# Side-chain edits in a minibinder against an L,D-transpeptidase

The starting design was a 66-residue minibinder against an L,D-transpeptidase from Candidatus Comchoanobacteraceae.

Target sequence: MHSLKKNESCIFILGRIQELRLCHQGQILKYPISTAKRGYGEQHNSFKTPRGWHYVRAIIGKEQPINTFFKARRPSNLSQDISGRILWLCGLESHNHTPQQHSMLRYIYIHGTPRKFLKTPSSIGCINMYNQDIAALCQKIPRYCKVFIDGEE

Starting binder: MMTLDEVLKEFERSGRTDPYEIAKLISAAFDADEKEEGLRPPSTVMSEERAELLNRQGRQFVKLVQ

Computed backbone of the complex, before any changes:
């Protein structure tokens, strides 16, 4: 009998329906999200959510309360749009890992927010989650978890 | 282990997927670059052919996890 890895996980961003699907331990978990208002694209300064394979290069804020605000990836006492946790993404494909189209250098995150986005695209490039949802996500995913971003279809 | 094509055909026929089969296929898609999950970041150096294959597979996985 072959041993299955318990912690194998992968994140799928379904831009068409504004949902994150987590494939984790034989289950598919679902969370509402909000991607870029301007749609999907990889270009620097486009304000669009990049597509394709990425991985989580860093998780910031796991030690903080789930409603903690962040400025420049550090906890802040001042109210901010970025809160909860920050998952900093790095691209794995040429169209999202080259200098002009580099998701990591564009600071593309999956991050928490106090805003009620109601599954409506409303960001300037990042993928927003409610704070309680991203906290649950962070408890389940491994280091360097793969993320596939599907912006169309 | 079923291939991704076989899993897709079964999904199109029945509307059902097995999350464990999906997980095994995702793991296999990246095995050539990673020996121990979570210990090292994935490689960003790959051939155009491998990158195109991974991207095609990603779009197929999306169909399975809806």
């Amino acid at each position: 009998m072959h041993s299955l890895k318990k912690n194998e996980s992968c994140i799928f961003i379904l831009g068409r329906i504004q949902e994150l699907r987590l494939c984790h331990q034989g289950q598919i978990l679902k969370y509402p999200i909000s991607t870029a208002k301007r749609g999907y694209g990889e270009q620097h300064n486009s304000f669009k959510t990049p597509r394709g394979w990425h991985y989580v290069r860093a998780i910031i804020g796991k030690e903080q309360p789930i409603n903690t605000f962040f400025k420049a990836r550090r906890p802040s006492n001042l109210s901010q749009d970025i809160s909860g946790r920050i998952l900093w993404l790095c691209g794995l494909e040429s169209h999202n890992h080259t200098p002009q189209q580099h998701s990591m250098l564009r600071y593309i995150y999956i991050h928490g927010t106090p805003r009620k986005f109601l599954k409506t695209p409303s960001s300037i490039g990042c993928i927003n989650m409610y704070n309680q949802d991203i906290a649950a996500l962070c408890q389940k995913i491994p280091r360097y978890c793969k993320v596939f971003i599907d912006g169309e279809e | 282990m079923m291939t991704l094509d076989e899993v897709l055909k079964e999904f199109e026929r029945s509307g059902r997927t097995d999350p464990y089969e999906i997980a095994k296929l995702i793991s296999a898609a990246f095995d050539a670059d990673e020996k121990e999950e979570g210990l090292r970041p994935p490689s960003t150096v790959m051939s155009e052919e491998r990158a195109e294959l991974l991207n095609r597979q990603g779009r197929q996985f999306v169909k399975l996890v809806q």

The binder's second helix lay against target C10, F12, I28, W53 and K146. The following loop reached target Y55, L92, H97 and Y144, while the third helix met target F12, L14, R21, E93 and F148. All structures and binding outcomes here are computer predictions, not measurements.

Each variant was compared with the parent sequence, meaning the best design up to that point. Residues belong to the binder unless labelled as the target's.

## 1. Y20I+E34A

Y20I+E34A was predicted to improve binding. In helix 2, tyrosine had touched target L4 and G26, whereas isoleucine met target G26 and I28, a reasonable aliphatic match. A34 gave up the salt bridge to target K146, so the new packing may have outweighed that loss. Both edits were kept.

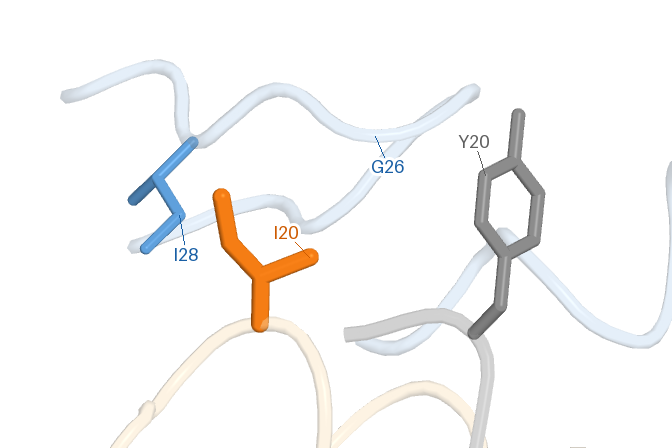
Y20I beside target G26 and I28, with the old side chain overlaid in gray, the new one in orange and target residues in blue. These views use one predicted model apiece and draw its polar contacts as dashes; only those that persist from model to model count as bonds in the text.

## 2. L39T+N55E

Computed binding barely moved with L39T+N55E. The smaller T39 lost the loop's contact with target Y144. In helix 3, N55 had hydrogen-bonded to target E93. Glutamate instead bonded to target H95 and touched target F148, but put a negative charge near target E93. Gains and costs may have cancelled, and the parent stayed.

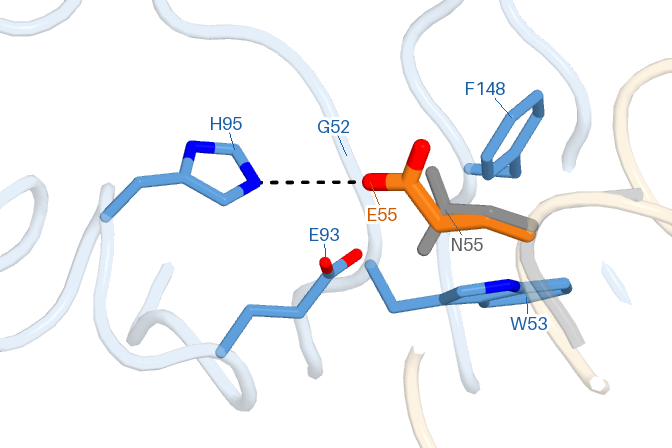
N55E with target E93, H95 and F148.

## 3. S27M+L54M

Predicted affinity increased with S27M+L54M. Serine in helix 2 had only grazed target E8 and S9, while the longer, flexible methionine lay along target N7 through C10. Nearby, D31 gained a hydrogen bond to target N7. M54 preserved leucine's packing and backbone hydrogen bond with target W53, making position 27 the likelier contributor. Both edits joined the parent sequence.

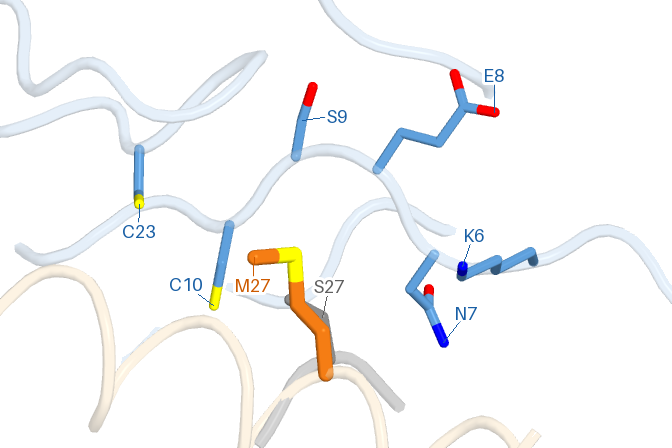
S27M alongside target N7, E8, S9 and C10.

## 4. D31L+S43Y

D31L+S43Y left predicted binding essentially unchanged. Leucine could not replace aspartate's hydrogen bonds to target N7, and it also lost contact with target K6. In the loop, Y43 reached target Y55, L92, Y144 and K146, where serine had made no lasting contact. New aromatic packing perhaps offset the lost polar bonds. Neither edit was kept.

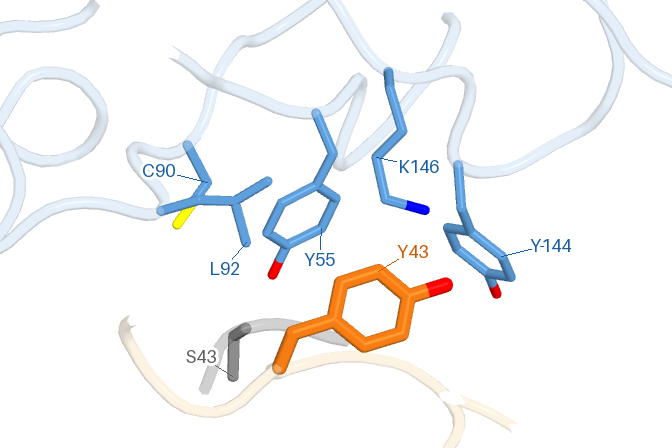
S43Y among target Y55, L92, Y144 and K146.

## 5. P19V+K35S

Predicted binding was weaker for P19V+K35S, so the parent stood. Valine touched target I28 just as proline had, while shortening K35 removed its packing against target L4. That loss could have mattered, as could removing a proline suited to the start of helix 2.

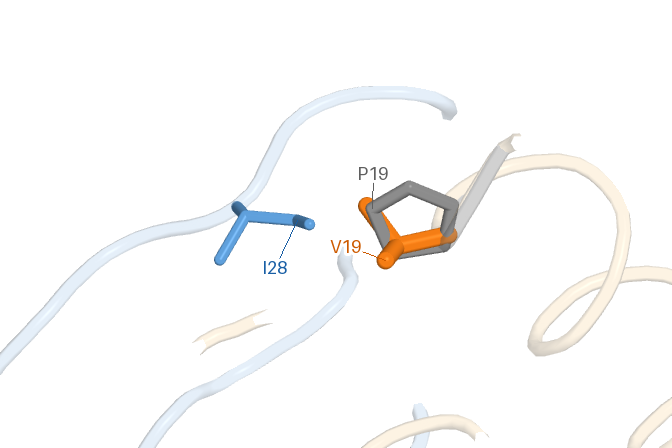
P19V next to target I28.

## 6. V45L+M46F+Q66K

Computed binding went down sharply with V45L+M46F+Q66K, and the variant was dropped. In the parent's loop, V45 had touched target L92, E93, S94 and H97. M46 had packed against target W53 and L92, with a backbone hydrogen bond to the latter, and the terminal Q66 had met target R16. The variant could not be placed reliably. Bulkier loop residues or a lysine near that arginine might have been responsible.

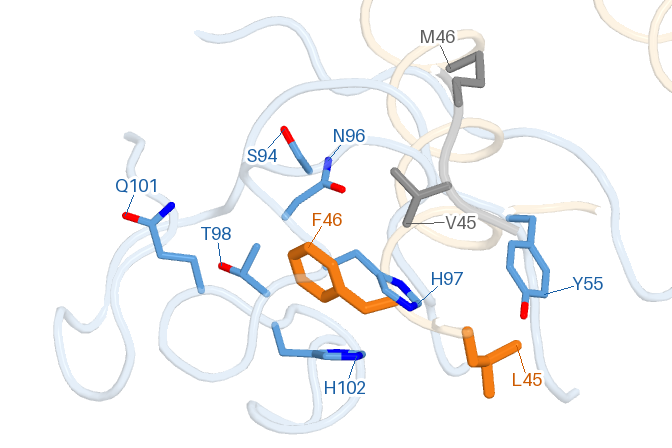
M46F and V45L overlaid on the parent's pose, near target Y55, S94 and H97.

## 7. A34E+P41L+M46L

A34E+P41L+M46L was computed to be favorable. Restoring glutamate recovered the salt bridge to target K146 and added a hydrogen bond to target N7, both beyond alanine's ability. L41 brushed target Y55 and Y144, where proline had held no stable contact. L46 lost target W53 but retained its packing and backbone bond with target L92. The polar gains offer a plausible explanation, although other loop contacts also shifted. All three edits were carried forward.

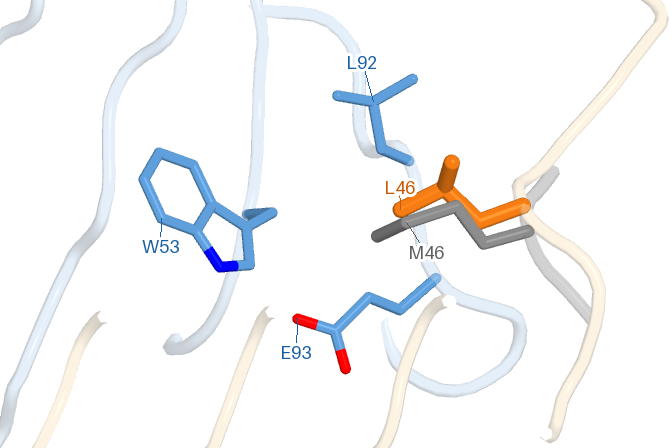
M46L with target W53, L92 and E93.

## 8. R40L+F61V

R40L+F61V was predicted to impair binding severely and was discarded. R40 had touched target L92 and hydrogen-bonded through its backbone to target Y55. In helix 3, F61 had spanned target F12, R21, C23 and I28. No dependable binding arrangement emerged, perhaps because valine was too small to cover that patch.

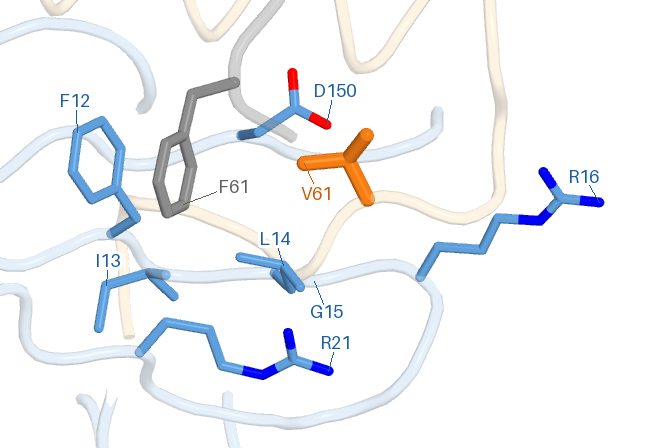
F61V overlaid on the parent's pose, near target F12, L14 and R21.

## 9. V45S+Q66V

Predicted affinity decreased greatly with V45S+Q66V, leaving the parent in place. V45 had rested on target L92, E93 and H97, and Q66 on target R16 and I17. The variant's position was uncertain. Serine offers less nonpolar surface than valine, but since leucine at 45 had also accompanied a large drop, shape may matter too. Both variants also changed Q66, which clouded the cause.

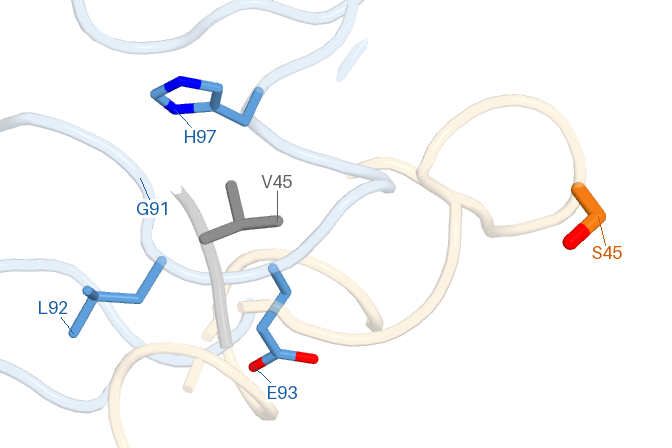
V45S overlaid on the parent's pose, beside target L92, E93 and H97.

## 10. L41K+M54F

L41K+M54F was computed to be roughly neutral and was not adopted. Lysine lost leucine's faint contact with target Y55 and Y144, while P42 picked up target Y55. F54 kept the same packing and backbone bond with target W53. Because leucine, methionine and phenylalanine all did so, position 54 seemed tolerant of different large hydrophobic residues.

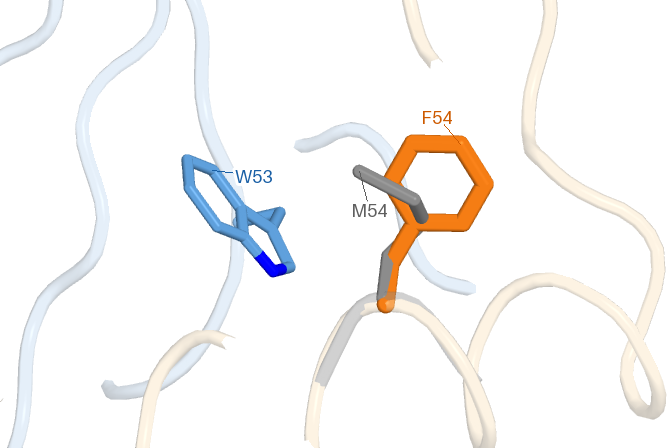
M54F against target W53.

## 11. F30V+R40M

Predicted binding was far weaker with F30V+R40M, and the parent was retained. From helix 2, F30 had covered target W53, L92 and K146, a suitable setting for a broad aromatic ring. Valine has much less reach and favors helices less. Methionine also replaced R40, which had contacted target Y55 and L92. With no trustworthy model of the complex, either edit could have been the cause.

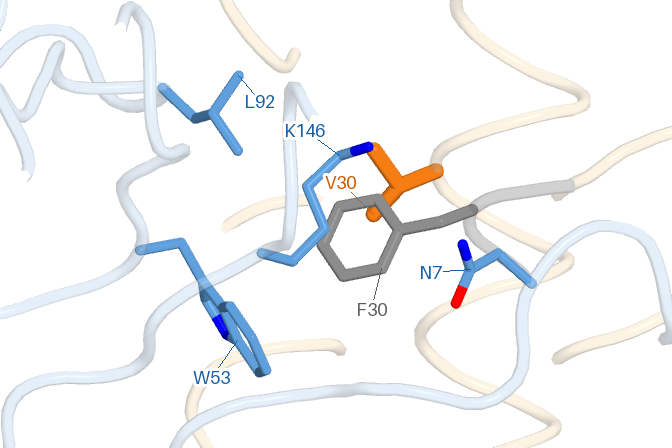
F30V with target W53, L92 and K146.

## 12. I26P+L46Q

Computed binding fell steeply for I26P+L46Q, which was set aside. I26 had packed between target F12 and W53, and L46 against target L92. The variant found no convincing placement. Proline in the middle of helix 2 would be expected to disrupt its backbone hydrogen bonding, while glutamine put a polar group at a hydrophobic contact.

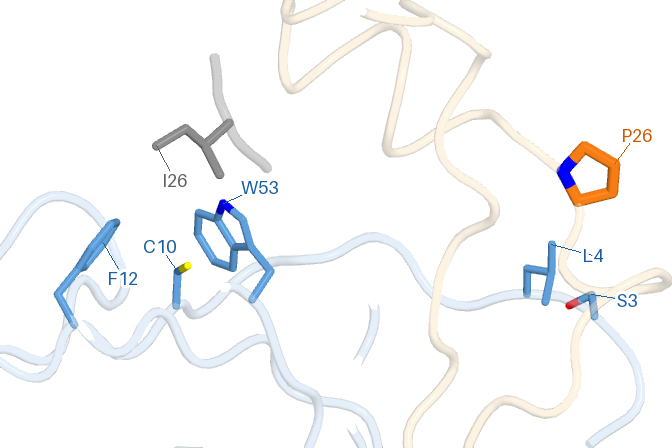
I26P overlaid on the parent's pose, near target C10, F12 and W53.

## 13. A23V+E34L+P42V

A23V+E34L+P42V was computed to be highly unfavorable and was not kept. A23 had sat against target F12 and C23, possibly with little room to spare. Leucine could not reproduce E34's bonds to target N7 and K146, and valine removed a rigid loop proline that had contacted target H97 and M104. The complex was too uncertain to separate these possibilities.

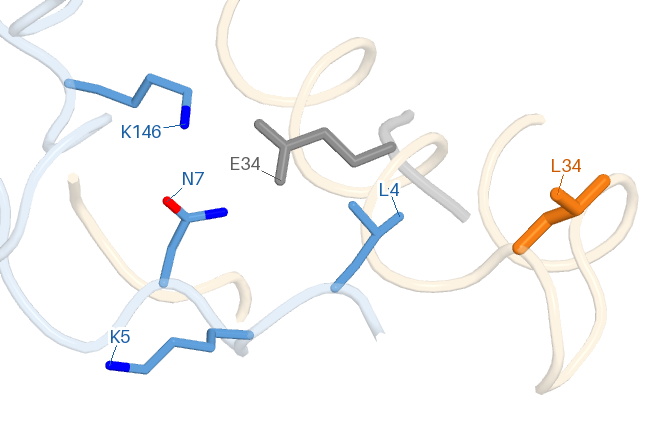
E34L overlaid on the parent's pose, near target N7 and K146.

## 14. M27R+R40Y+L46V

Predicted affinity dropped substantially with M27R+R40Y+L46V, so the parent remained. Arginine introduced a charge where M27 had lain along target N7 through C10. Tyrosine replaced R40 near target Y55 and L92, and the shorter valine may have reached target L92 less well than L46. These remain guesses, as the variant had no reliable pose.

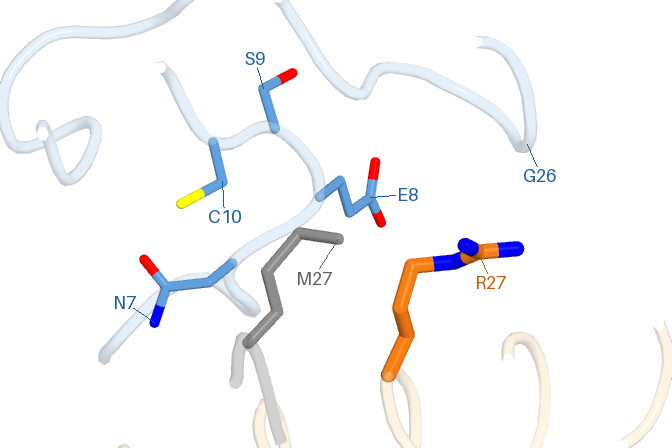
M27R overlaid on the parent's pose, beside target N7, E8, S9 and C10.

## 15. I26P+F61V+V65I

I26P+F61V+V65I was predicted to impair binding heavily and was rejected. It combined a proline within helix 2 with the loss of the ring beside target F12, R21, C23 and I28. V65 had packed on target L14 and R21. Without a credible arrangement, little could be learned about the conservative isoleucine edit alongside two more disruptive ones.

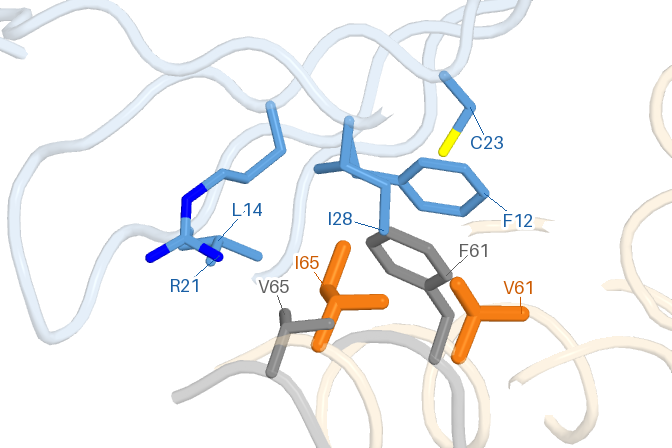
V65I and F61V with target F12, L14, R21, C23 and I28.

## 16. L39H+F61L

Computed binding went down markedly with L39H+F61L, and neither edit was retained. H39 lost target Y144, while L61 kept target F12 but no longer reached target R21, C23 or I28. Several helix 2 contacts with target N7 also disappeared. Variant 2 had lost the same position 39 contact with little net effect, which pointed toward the missing aromatic ring.

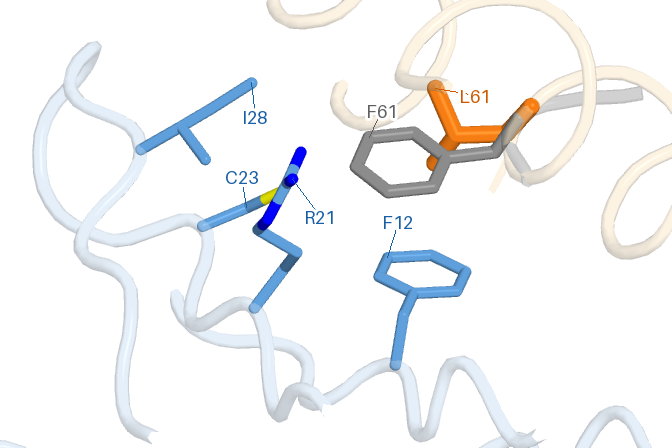
F61L facing target F12, R21, C23 and I28.

## 17. A32V+D33L

Predicted binding was stronger with A32V+D33L, and both edits entered the parent sequence. Neither helix 2 position held a steady contact with the target before or after. Elsewhere, L41 settled onto target Y55 and Y144, while L39 and R40 lost some packing. An indirect effect on the helix or loop was possible, but the contacts did not clearly explain the gain.

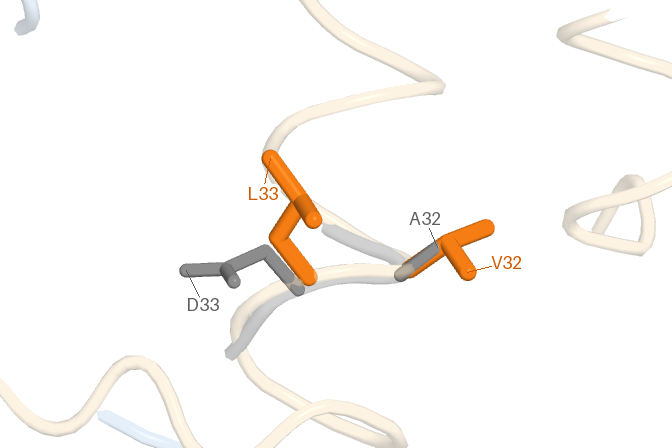
A32V and D33L, with no target residue close enough to be drawn.

## 18. L46F+Q66W

L46F+Q66W was computed to be strongly unfavorable and was dropped. F46 still touched target L92 but lost leucine's backbone hydrogen bond to it, suggesting that the ring displaced the loop. W66 added target I17 to the existing contact with target R16, while F61 lost target R21. The extra terminal packing apparently did not compensate.

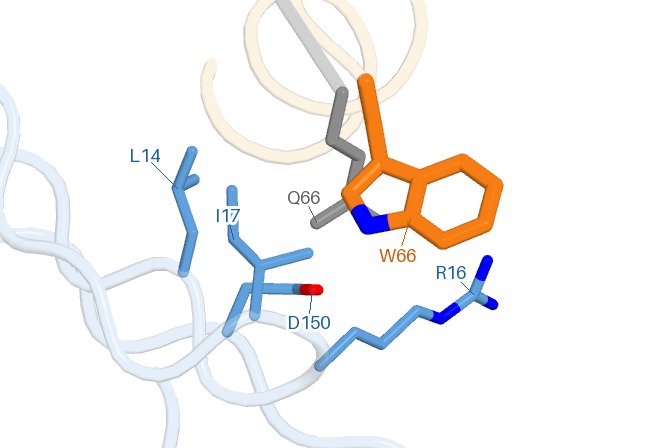
Q66W near target L14, R16 and I17.

## 19. E34S+V65W

Predicted affinity decreased considerably with E34S+V65W, and the parent stood. Serine lost glutamate's bonds to target N7 and K146, and M27 and D31 also lost contacts around target K6 and N7. W65 met target L14 and R21, just as valine had. Since a design with A34 had fared well earlier, the missing salt bridge may not explain everything, and tryptophan's bulk could have contributed.

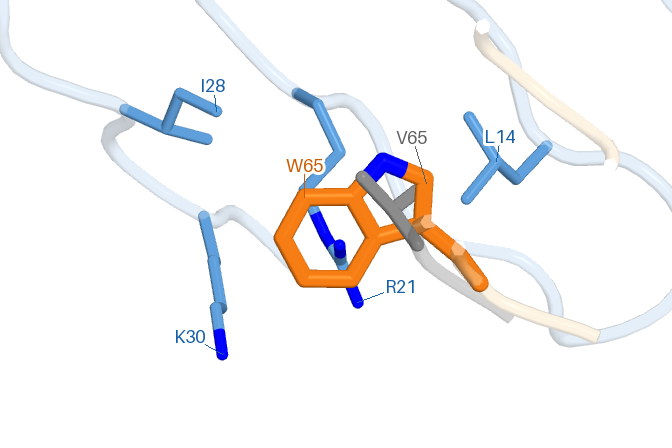
V65W with target L14, R21 and I28.

## What this target wants from a binder

The best design was variant 17, with far stronger predicted binding than the start and a confidently modelled interface. It carried Y20I+S27M+A32V+D33L+P41L+M46L+L54M, with E34 restored.

Final binder: MMTLDEVLKEFERSGRTDPIEIAKLIMAAFDVLEKEEGLRLPSTVLSEERAELMNRQGRQFVKLVQ

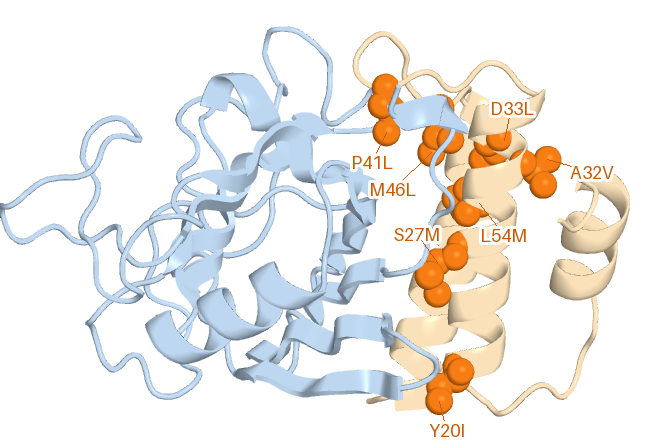
The final complex, with the target in pale blue, the binder in pale orange and side chains that differ from the start as orange spheres.

Because edits always came in groups, individual preferences remain inferences. The predictions favored broad hydrophobic coverage, with aromatic F30 against target W53, L92 and K146, and aromatic F61 against target F12, R21, C23 and I28. Around these sat the small A23, aliphatic I20, I26, V62 and V65, and a long, flexible M27. Position 54 accepted several large hydrophobic side chains beside target W53.

Polar residues suited target N7 and K146, with D31 and E34 supplying hydrogen bonds and a salt bridge. In the loop, the predictions favored keeping R40, V45 and a leucine or methionine at 46 that preserved the backbone bond to target L92. V32 and L33 were favored as a pair without direct contact.

The predictions argued against shrinking either aromatic anchor, placing proline in the middle of helix 2, or putting aromatic bulk at 46 or 65. Every variant that replaced R40 or Q66 also had much weaker computed binding, though always alongside other edits.